How can one binding surface cover exposed hydrophobic side chains while also satisfying the charged groups around them? That is the problem posed by this target, a bacterial DNA-binding prophage protein, whose largely helical site mixes leucine, phenylalanine and alanine with acidic residues and arginines. The binder is a nanobody (VHH). All structures here are computed models, so every effect on binding is a prediction rather than a measurement.

Target sequence: MGLTKDFRQTVQARAARDPAFRRALFQEAVQTLLQGDIDAGRAAIRDYINATLGFEKLSAALGRPQKSLMRMFGPGGNPTAENLLGVIGVLQVKTGVHLEVRAVADAA

Starting nanobody: QLQLVESGGGLVQAGGSLRLSCTASGSAYNMGWFRQGPGKEREFVAVISKLGSVTYYVDSVKGRFTISRDNAKNTLYLQMNSLKSEDTAVYYCAALDPPDTDKYYWGKGTRVTVSS

Backbone model:
Amino acid sequence: MGLTKDFRQTVQARAARDPAFRRALFQEAVQTLLQGDIDAGRAAIRDYINATLGFEKLSAALGRPQKSLMRMFGPGGNPTAENLLGVIGVLQVKTGVHLEVRAVADAA
Amino acid sequence: QLQLVESGGGLVQAGGSLRLSCTASGSAYNMGWFRQGPGKEREFVAVISKLGSVTYYVDSVKGRFTISRDNAKNTLYLQMNSLKSEDTAVYYCAALDPPDTDKYYWGKGTRVTVSS
Repeated sequence: MGLTKDFRQTVQARAARDPAFRRALFQEAVQTLLQGDIDAGRAAIRDYINATLGFEKLSAALGRPQKSLMRMFGPGGNPTAENLLGVIGVLQVKTGVHLEVRAVADAA
Repeated sequence: QLQLVESGGGLVQAGGSLRLSCTASGSAYNMGWFRQGPGKEREFVAVISKLGSVTYYVDSVKGRFTISRDNAKNTLYLQMNSLKSEDTAVYYCAALDPPDTDKYYWGKGTRVTVSS
């Protein structure tokens, strides 16, 4: 079906040309992880990687096999905290997005 | 497995508004709306990310339709304004679950008819 592919191609093209869109994608991915939804968070990181530098360039930056990284963020992946956060660190550097954390009270 | 139930369709005059809802049986990842007009293939309308910070619309609905979601209620919305006869279609809710696959779950659809 072309519907899913058309959406991804559109997101990739916009992430390439729109830094604010790129920041929003990354911020949501990390926020999802911090909320404890690890499966959705890993999927969002995968989508961000595919929309930005790709797994080949990520592999080169981390010095890790590309297939190992793809598996980390694919079905059945279970990365260690060290590996997951290491990838997030490199993504900040390579995509030019600096993330900061603020604690806020829940709304009533 | 994940079940999606749409509501809010109906008959409306051109220029009017409708709000569609889709309730999911559990937590979903990205969610979206598709539509199928008479004699046409199903087409993408809009998508919203899990936390709502990223949305995307097909060009023909930009500025007229607003997608949103309420994760506490597992509900997806589509606010449709300035409706045109071209918007006549069955509108389908779609969701990714499990989130690390490329497969959508689909609702049964809700019919929207825009009269001139």

Residues are numbered sequentially along each chain, not by an antibody scheme. Each variant is made from the current lead, the best design so far, which at first is the starting nanobody.

## Variant 1: T101S

Q: Binder T101 only grazes target R46. What happens when T101S removes its methyl group?

A: The ranking hardly moves, and the current lead stays. S101 hydrogen-bonds to target R8 through its backbone, a contact that needs no particular side chain. The methyl group appears to matter little.

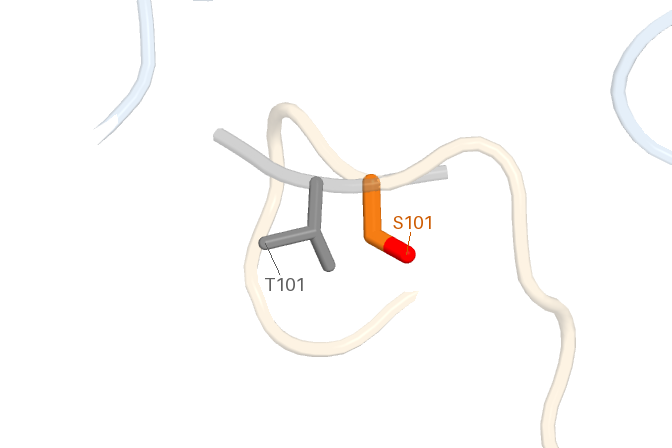
T101S, with the old side chain gray and the new one orange; target residues, blue in the close-ups, are too distant to be drawn here. Throughout, dashed lines are the polar contacts of just the one model drawn; the description keeps to bonds found in a majority of the models.

## Variant 2: Y29G

Q: Binder Y29 lies against target A40, A43 and A44, and hydrogen-bonds to D47 and the backbone of A44. How does Y29G fare?

A: It ranks worse, so tyrosine stays. The model cannot place this variant with confidence. Glycine probably gives up a good match, a flat ring over small alanines with a hydroxyl that reaches polar partners.

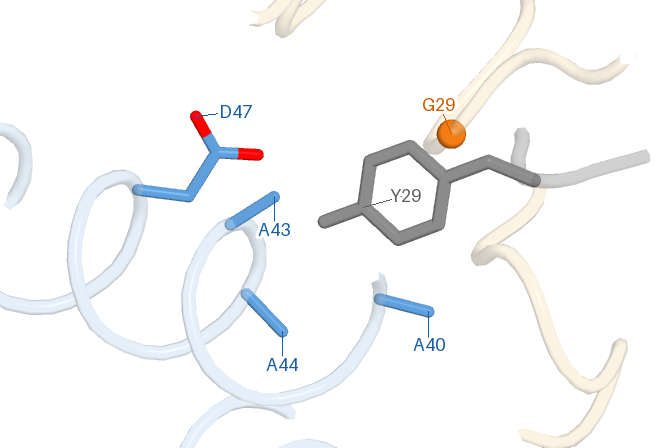
Y29G with target A40, A43, A44 and D47.

## Variant 3: L51V+Y104G

Q: Binder L51 rests on target E28 and Q31, with a backbone hydrogen bond to E28, while binder Y104 just brushes target T4. What does L51V+Y104G do?

A: The pair scores below the current lead and is dropped. No reliable pose emerges. Both side chains shrink, so lost packing is plausible, but neither change can be blamed alone.

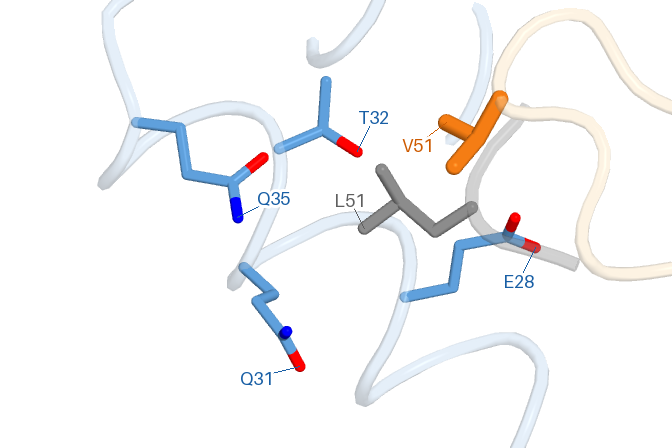
L51V with target E28, Q31, T32 and Q35.

## Variant 4: Y104L

Q: Binder Y104 has only that glancing contact with target T4. What is the effect of Y104L?

A: The modelled interaction gets stronger, and this becomes the current lead. L104 packs against target T4 and F7, and its backbone hydrogen-bonds to T4. Elsewhere, binder F44 meets target T10, although binder K62 comes near the like charge of target R14. Leucine may fit beside this helix more easily than the larger tyrosine.

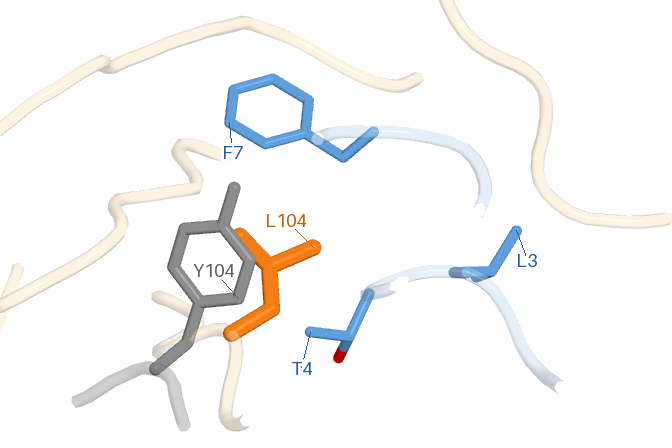
Y104L with target L3, T4 and F7.

## Variant 5: K50Y+P99K

Q: Binder K50 forms a salt bridge with target D37 and a backbone hydrogen bond to E28. Binder P99 scarcely reaches target D39, R42 and P75. Where does K50Y+P99K rank?

A: It ranks better, and both changes carry forward. Y50 keeps the backbone bond, hydrogen-bonds to target D37 and packs against T32, D37 and A40. K99 lies along target D39 and forms a salt bridge with it.

Binder Y29, L51 and D100 gain packing on target D47, T32 and P75 respectively, while binder F44 and V47 lose contacts around target F7, T10 and V11. Both new side chains seem suited to this acidic stretch, and either could account for the gain.

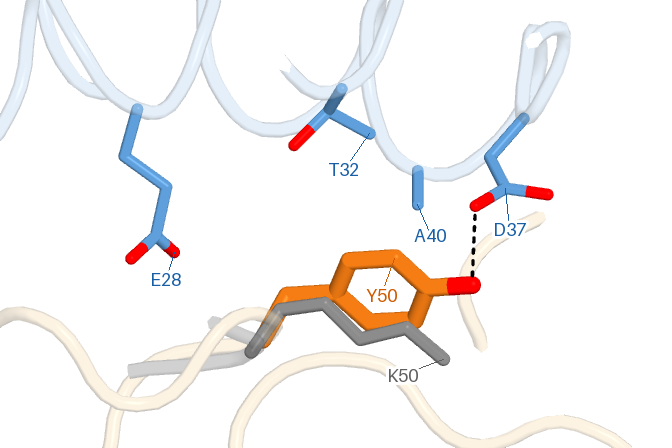
K50Y with target E28, T32, D37 and A40.

## Variant 6: S53G+L96I

Q: Binder S53 touches target E28 and hydrogen-bonds to it through both backbone and side chain. Binder L96 has no consistent partner. What comes of S53G+L96I?

A: Predicted affinity is about the same, and neither change is kept. G53 retains the backbone bond, I96 reaches target L3, and binder T101 meets target A43. Either the serine hydroxyl is dispensable or the new packing offsets its loss.

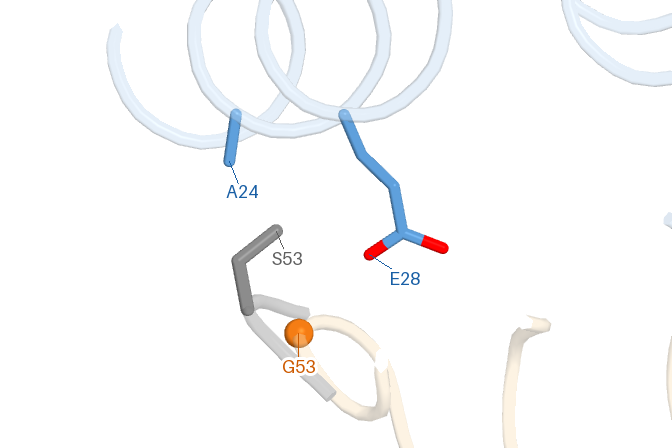
S53G with target A24 and E28.

## Variant 7: P98I

Q: Binder P98 sits against target D39 and A40. Does P98I alter the ranking?

A: Not appreciably, so proline remains. I98 touches only A40, and binder K99 loses its packing on D39. Meanwhile, binder T101 contacts target A43 and binder D102 pairs with target R46. These gains and losses may cancel.

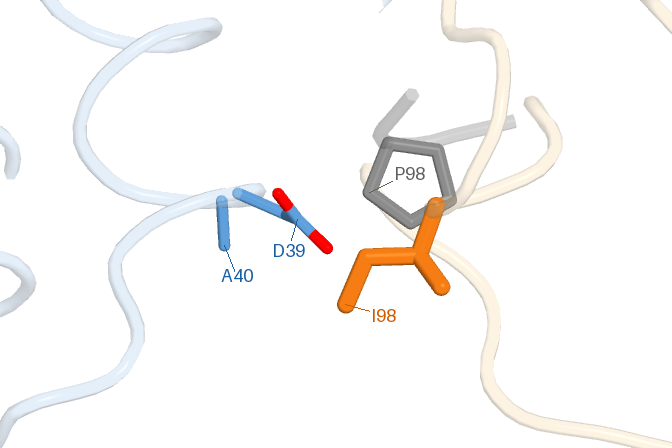
P98I with target D39 and A40.

## Variant 8: S53R

Q: Binder S53 offers target E28 both its hydroxyl and its backbone. What follows when S53R puts a positive charge beside this acid?

A: The variant scores level with the current lead and is set aside. R53 packs along target Q27 and E28 and keeps the backbone bond, but forms no salt bridge itself, although binder D102 gains one with target R46. Serine, glycine and arginine all preserve the backbone bond, which suggests it is what matters here.

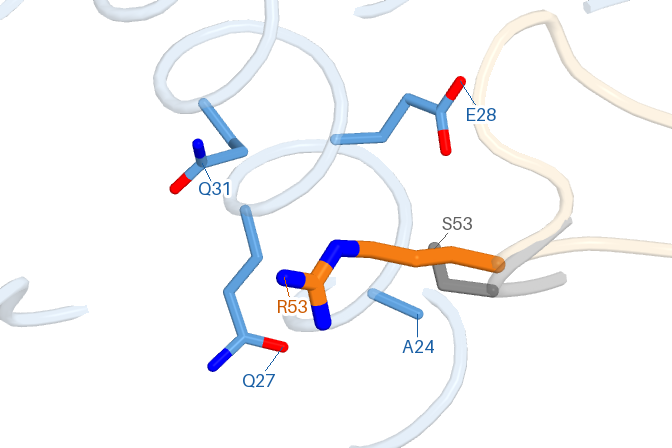
S53R with target A24, Q27, E28 and Q31.

## Variant 9: V47Y+T55W

Q: Binder V47 contacts target F7, while binder T55 has no lasting contact. How do the aromatic rings of V47Y+T55W affect the prediction?

A: They make little difference and are not adopted. Y47 covers target F7 and V11, but W55 only skims R14 and F21. Binder T101 and D102 add polar contacts to target R8 and R46 respectively. The contacts do not explain why these additions bring no benefit.

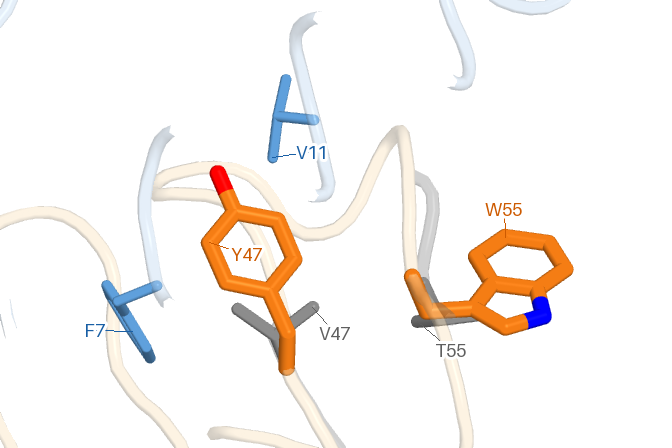
V47Y+T55W with target F7 and V11.

## Variant 10: Y50H

Q: Binder Y50 packs against target T32, D37 and A40, hydrogen-bonding to D37 and, through its backbone, to E28. How does Y50H compare?

A: The two rank about equally, and tyrosine is retained. H50 preserves those hydrogen bonds and the packing on T32 and A40. A smaller ring with a hydrogen-bond donor seems able to do the same job.

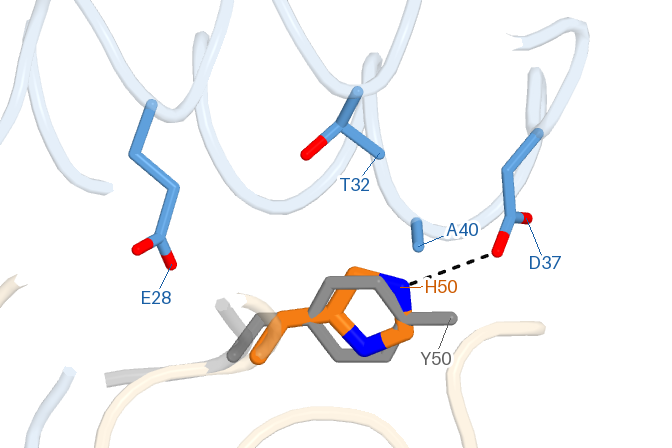
Y50H with target E28, T32, D37 and A40.

## Variant 11: L104D

Q: In the model of the current lead, binder L104 only brushes target L3. What does a negative charge do here, as in L104D?

A: Affinity is expected to stay much the same, and leucine remains. D104 packs against target L3 and hydrogen-bonds to the backbones of L3 and T4 and the side chain of T4. Binder A94 also reaches L3, and binder D102 pairs with target R46. Aspartate often suits the exposed backbone amides at the start of a helix, which may repay the cost of shedding water.

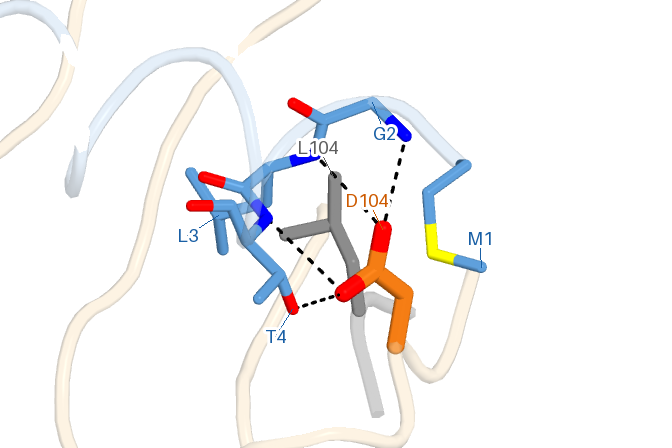
L104D with target M1, G2, L3 and T4.

## Variant 12: L51T

Q: Binder L51 now spans target E28, Q31 and T32, with its backbone bonded to E28. What results from the smaller, polar side chain of L51T?

A: The modelled interaction gets far weaker, and the change is rejected. T51 adds a hydrogen bond to E28 but no longer reaches Q31 or T32. Binder S53 loses its backbone bond to E28, and binder P98 leaves target A40. New contacts from binder F44 and D102 evidently do not compensate. Leucine's bulk probably helps seat the whole loop against the helix.

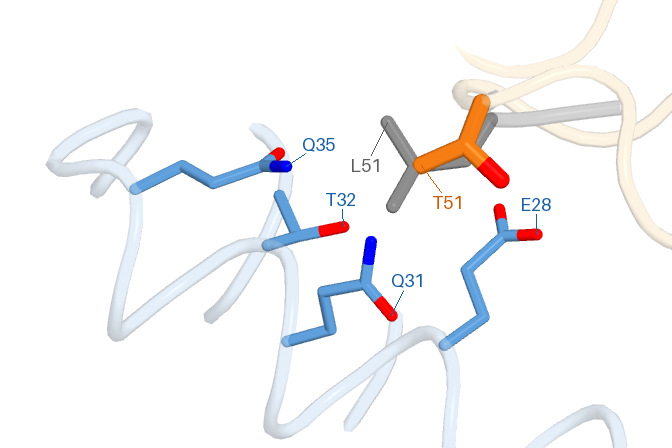
L51T with target E28, Q31, T32 and Q35.

## Variant 13: V54E+T101W

Q: Binder V54 rests on target F21 and L25, and binder T101 hydrogen-bonds to target R46. What is predicted for V54E+T101W?

A: The pair is expected to reduce affinity sharply and is discarded. E54 touches target F21 and A24, W101 spreads over R8, A43, R46 and D47, and binder Y56 meets target R14. However, binder P98 loses its packing and binder K99 its salt bridge. A carboxylate on a hydrophobic patch may be costly, or tryptophan may displace its own loop; this variant cannot separate the two.

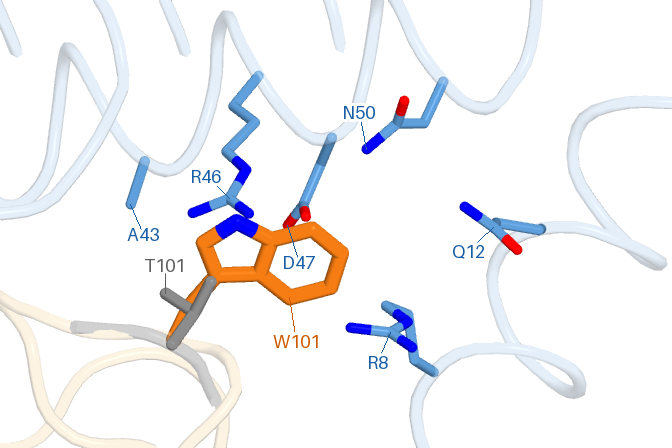
T101W with target R8, Q12, A43, R46, D47 and N50.

## Variant 14: L104H

Q: Binder L104 makes only light contact with target L3. Where does L104H land?

A: About even with the current lead, which stays in place. H104 just grazes target T4. Exchanging one marginal contact for another probably leaves little to gain or lose.

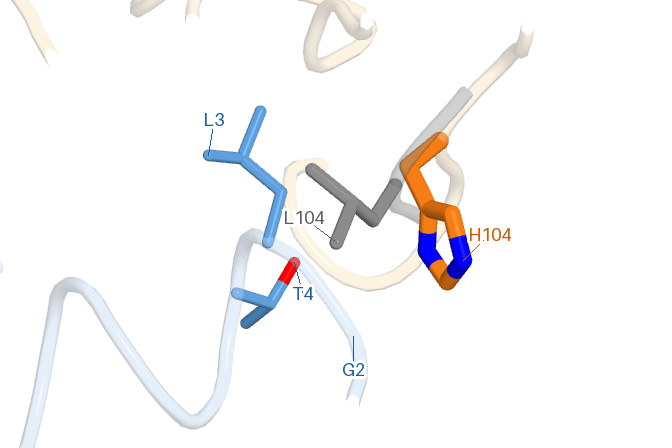
L104H with target G2, L3 and T4.

## Variant 15: S49D

Q: Binder S49 hydrogen-bonds to target E28. How does the design respond to S49D?

A: It scores far below the current lead, so serine stays. D49 places a negative charge beside E28 where a hydrogen-bond donor used to be. Binder Y50 loses its backbone bond to E28, and binder L51 loses target T32. Repulsion likely unsettles the neighbouring residues too.

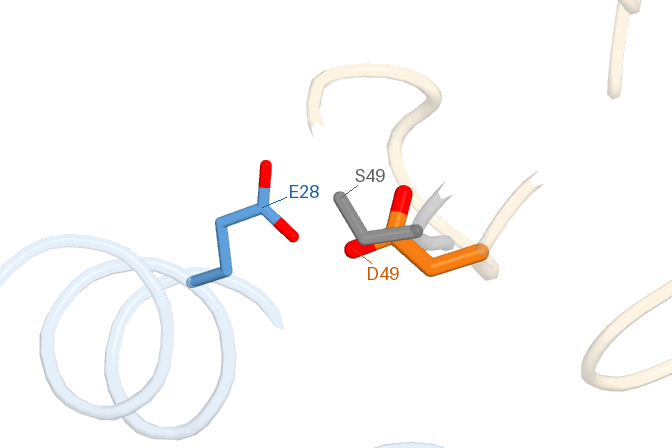
S49D with target E28.

## Variant 16: V54I

Q: Binder V54 contacts target F21 and L25. What does one more carbon do, as in V54I?

A: It is expected to enhance affinity, and the variant becomes the current lead. I54 packs against target V11, A24 and L25. Binder F44, V47 and L96 also gain contacts with target F7, V11 and R8 respectively. Isoleucine may fill this hydrophobic space more completely and let the nearby surface settle.

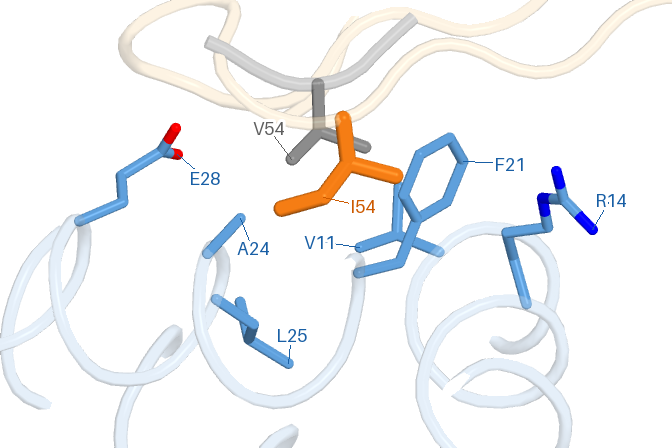
V54I with target V11, R14, F21, A24, L25 and E28.

## Variant 17: P98K+L104H

Q: Binder P98 lies on target D39 and A40, and in the current lead binder L104 packs against target T4 and F7. What does P98K+L104H bring?

A: The combination is expected to hurt and is not kept. K98 retains the packing and adds a salt bridge with target D37, but H104 only skims M1, L3 and T4. Binder N30, L51 and Y56 gain contacts, while binder Y29, F44 and S53 lose some. Weaker packing by positions 44 and 104 on target F7, or the loss of proline's rigidity, could be responsible. L104H was neutral on an earlier lead, but leucine touched less there, so P98K cannot be singled out.

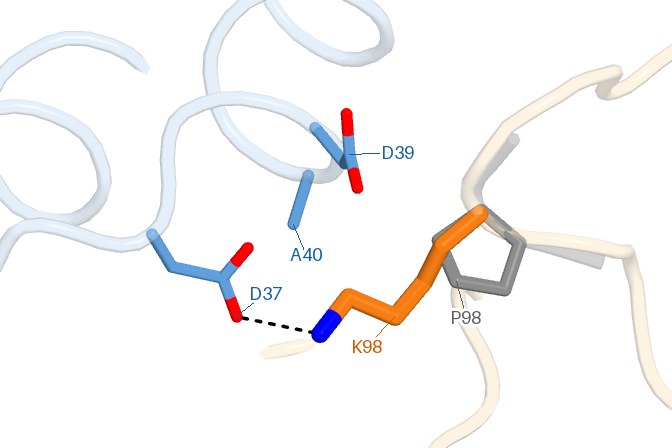
P98K with target D37, D39 and A40.

## The resulting design

The best design is variant 16, which carries K50Y+V54I+P99K+Y104L. It ranks far better than the starting nanobody, and its interface is predicted with confidence.

Final sequence: QLQLVESGGGLVQAGGSLRLSCTASGSAYNMGWFRQGPGKEREFVAVISYLGSITYYVDSVKGRFTISRDNAKNTLYLQMNSLKSEDTAVYYCAALDPKDTDKLYWGKGTRVTVSS

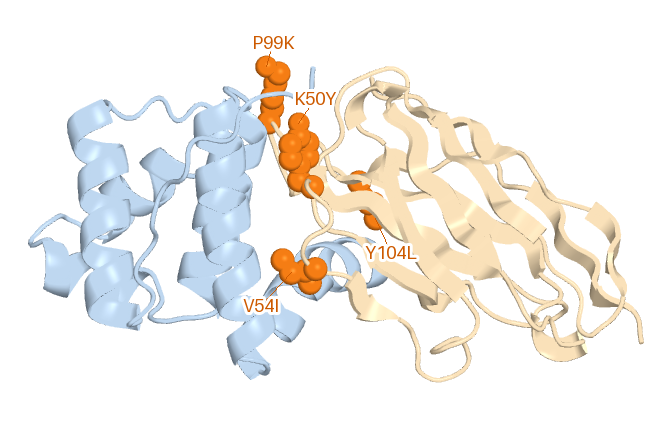
The whole final complex, with the target pale blue, the binder pale orange and the side chains of K50Y+V54I+P99K+Y104L as orange spheres.

## What this target wants

The predictions favor a loop, binder positions 49 to 53, that surrounds target E28 with hydrogen bonds, mostly from the backbone. They prefer a small neutral donor at 49 and leucine's bulk at 51. Position 50 accepts tyrosine or histidine facing target D37, and position 53 tolerates very different side chains.

Hydrophobic packing supports this polar centre. The models favor isoleucine at binder position 54 against target V11, A24 and L25, and tyrosine at 29 across target A40, A43 and A44. Binder F34, F44, V47, L96 and L104 gather around target F7, although aspartate and histidine matched leucine at 104 on an earlier lead. Binder K99 complements target D39, but its benefit is seen only together with K50Y.

The predictions argue most clearly against an acid at binder position 49, threonine at 51 and removal of the ring at 29. An acid at 54 combined with tryptophan at 101 also fares poorly. Across these models, an extra hydrogen bond or salt bridge is no guarantee of improvement, especially when it disturbs contacts already in place.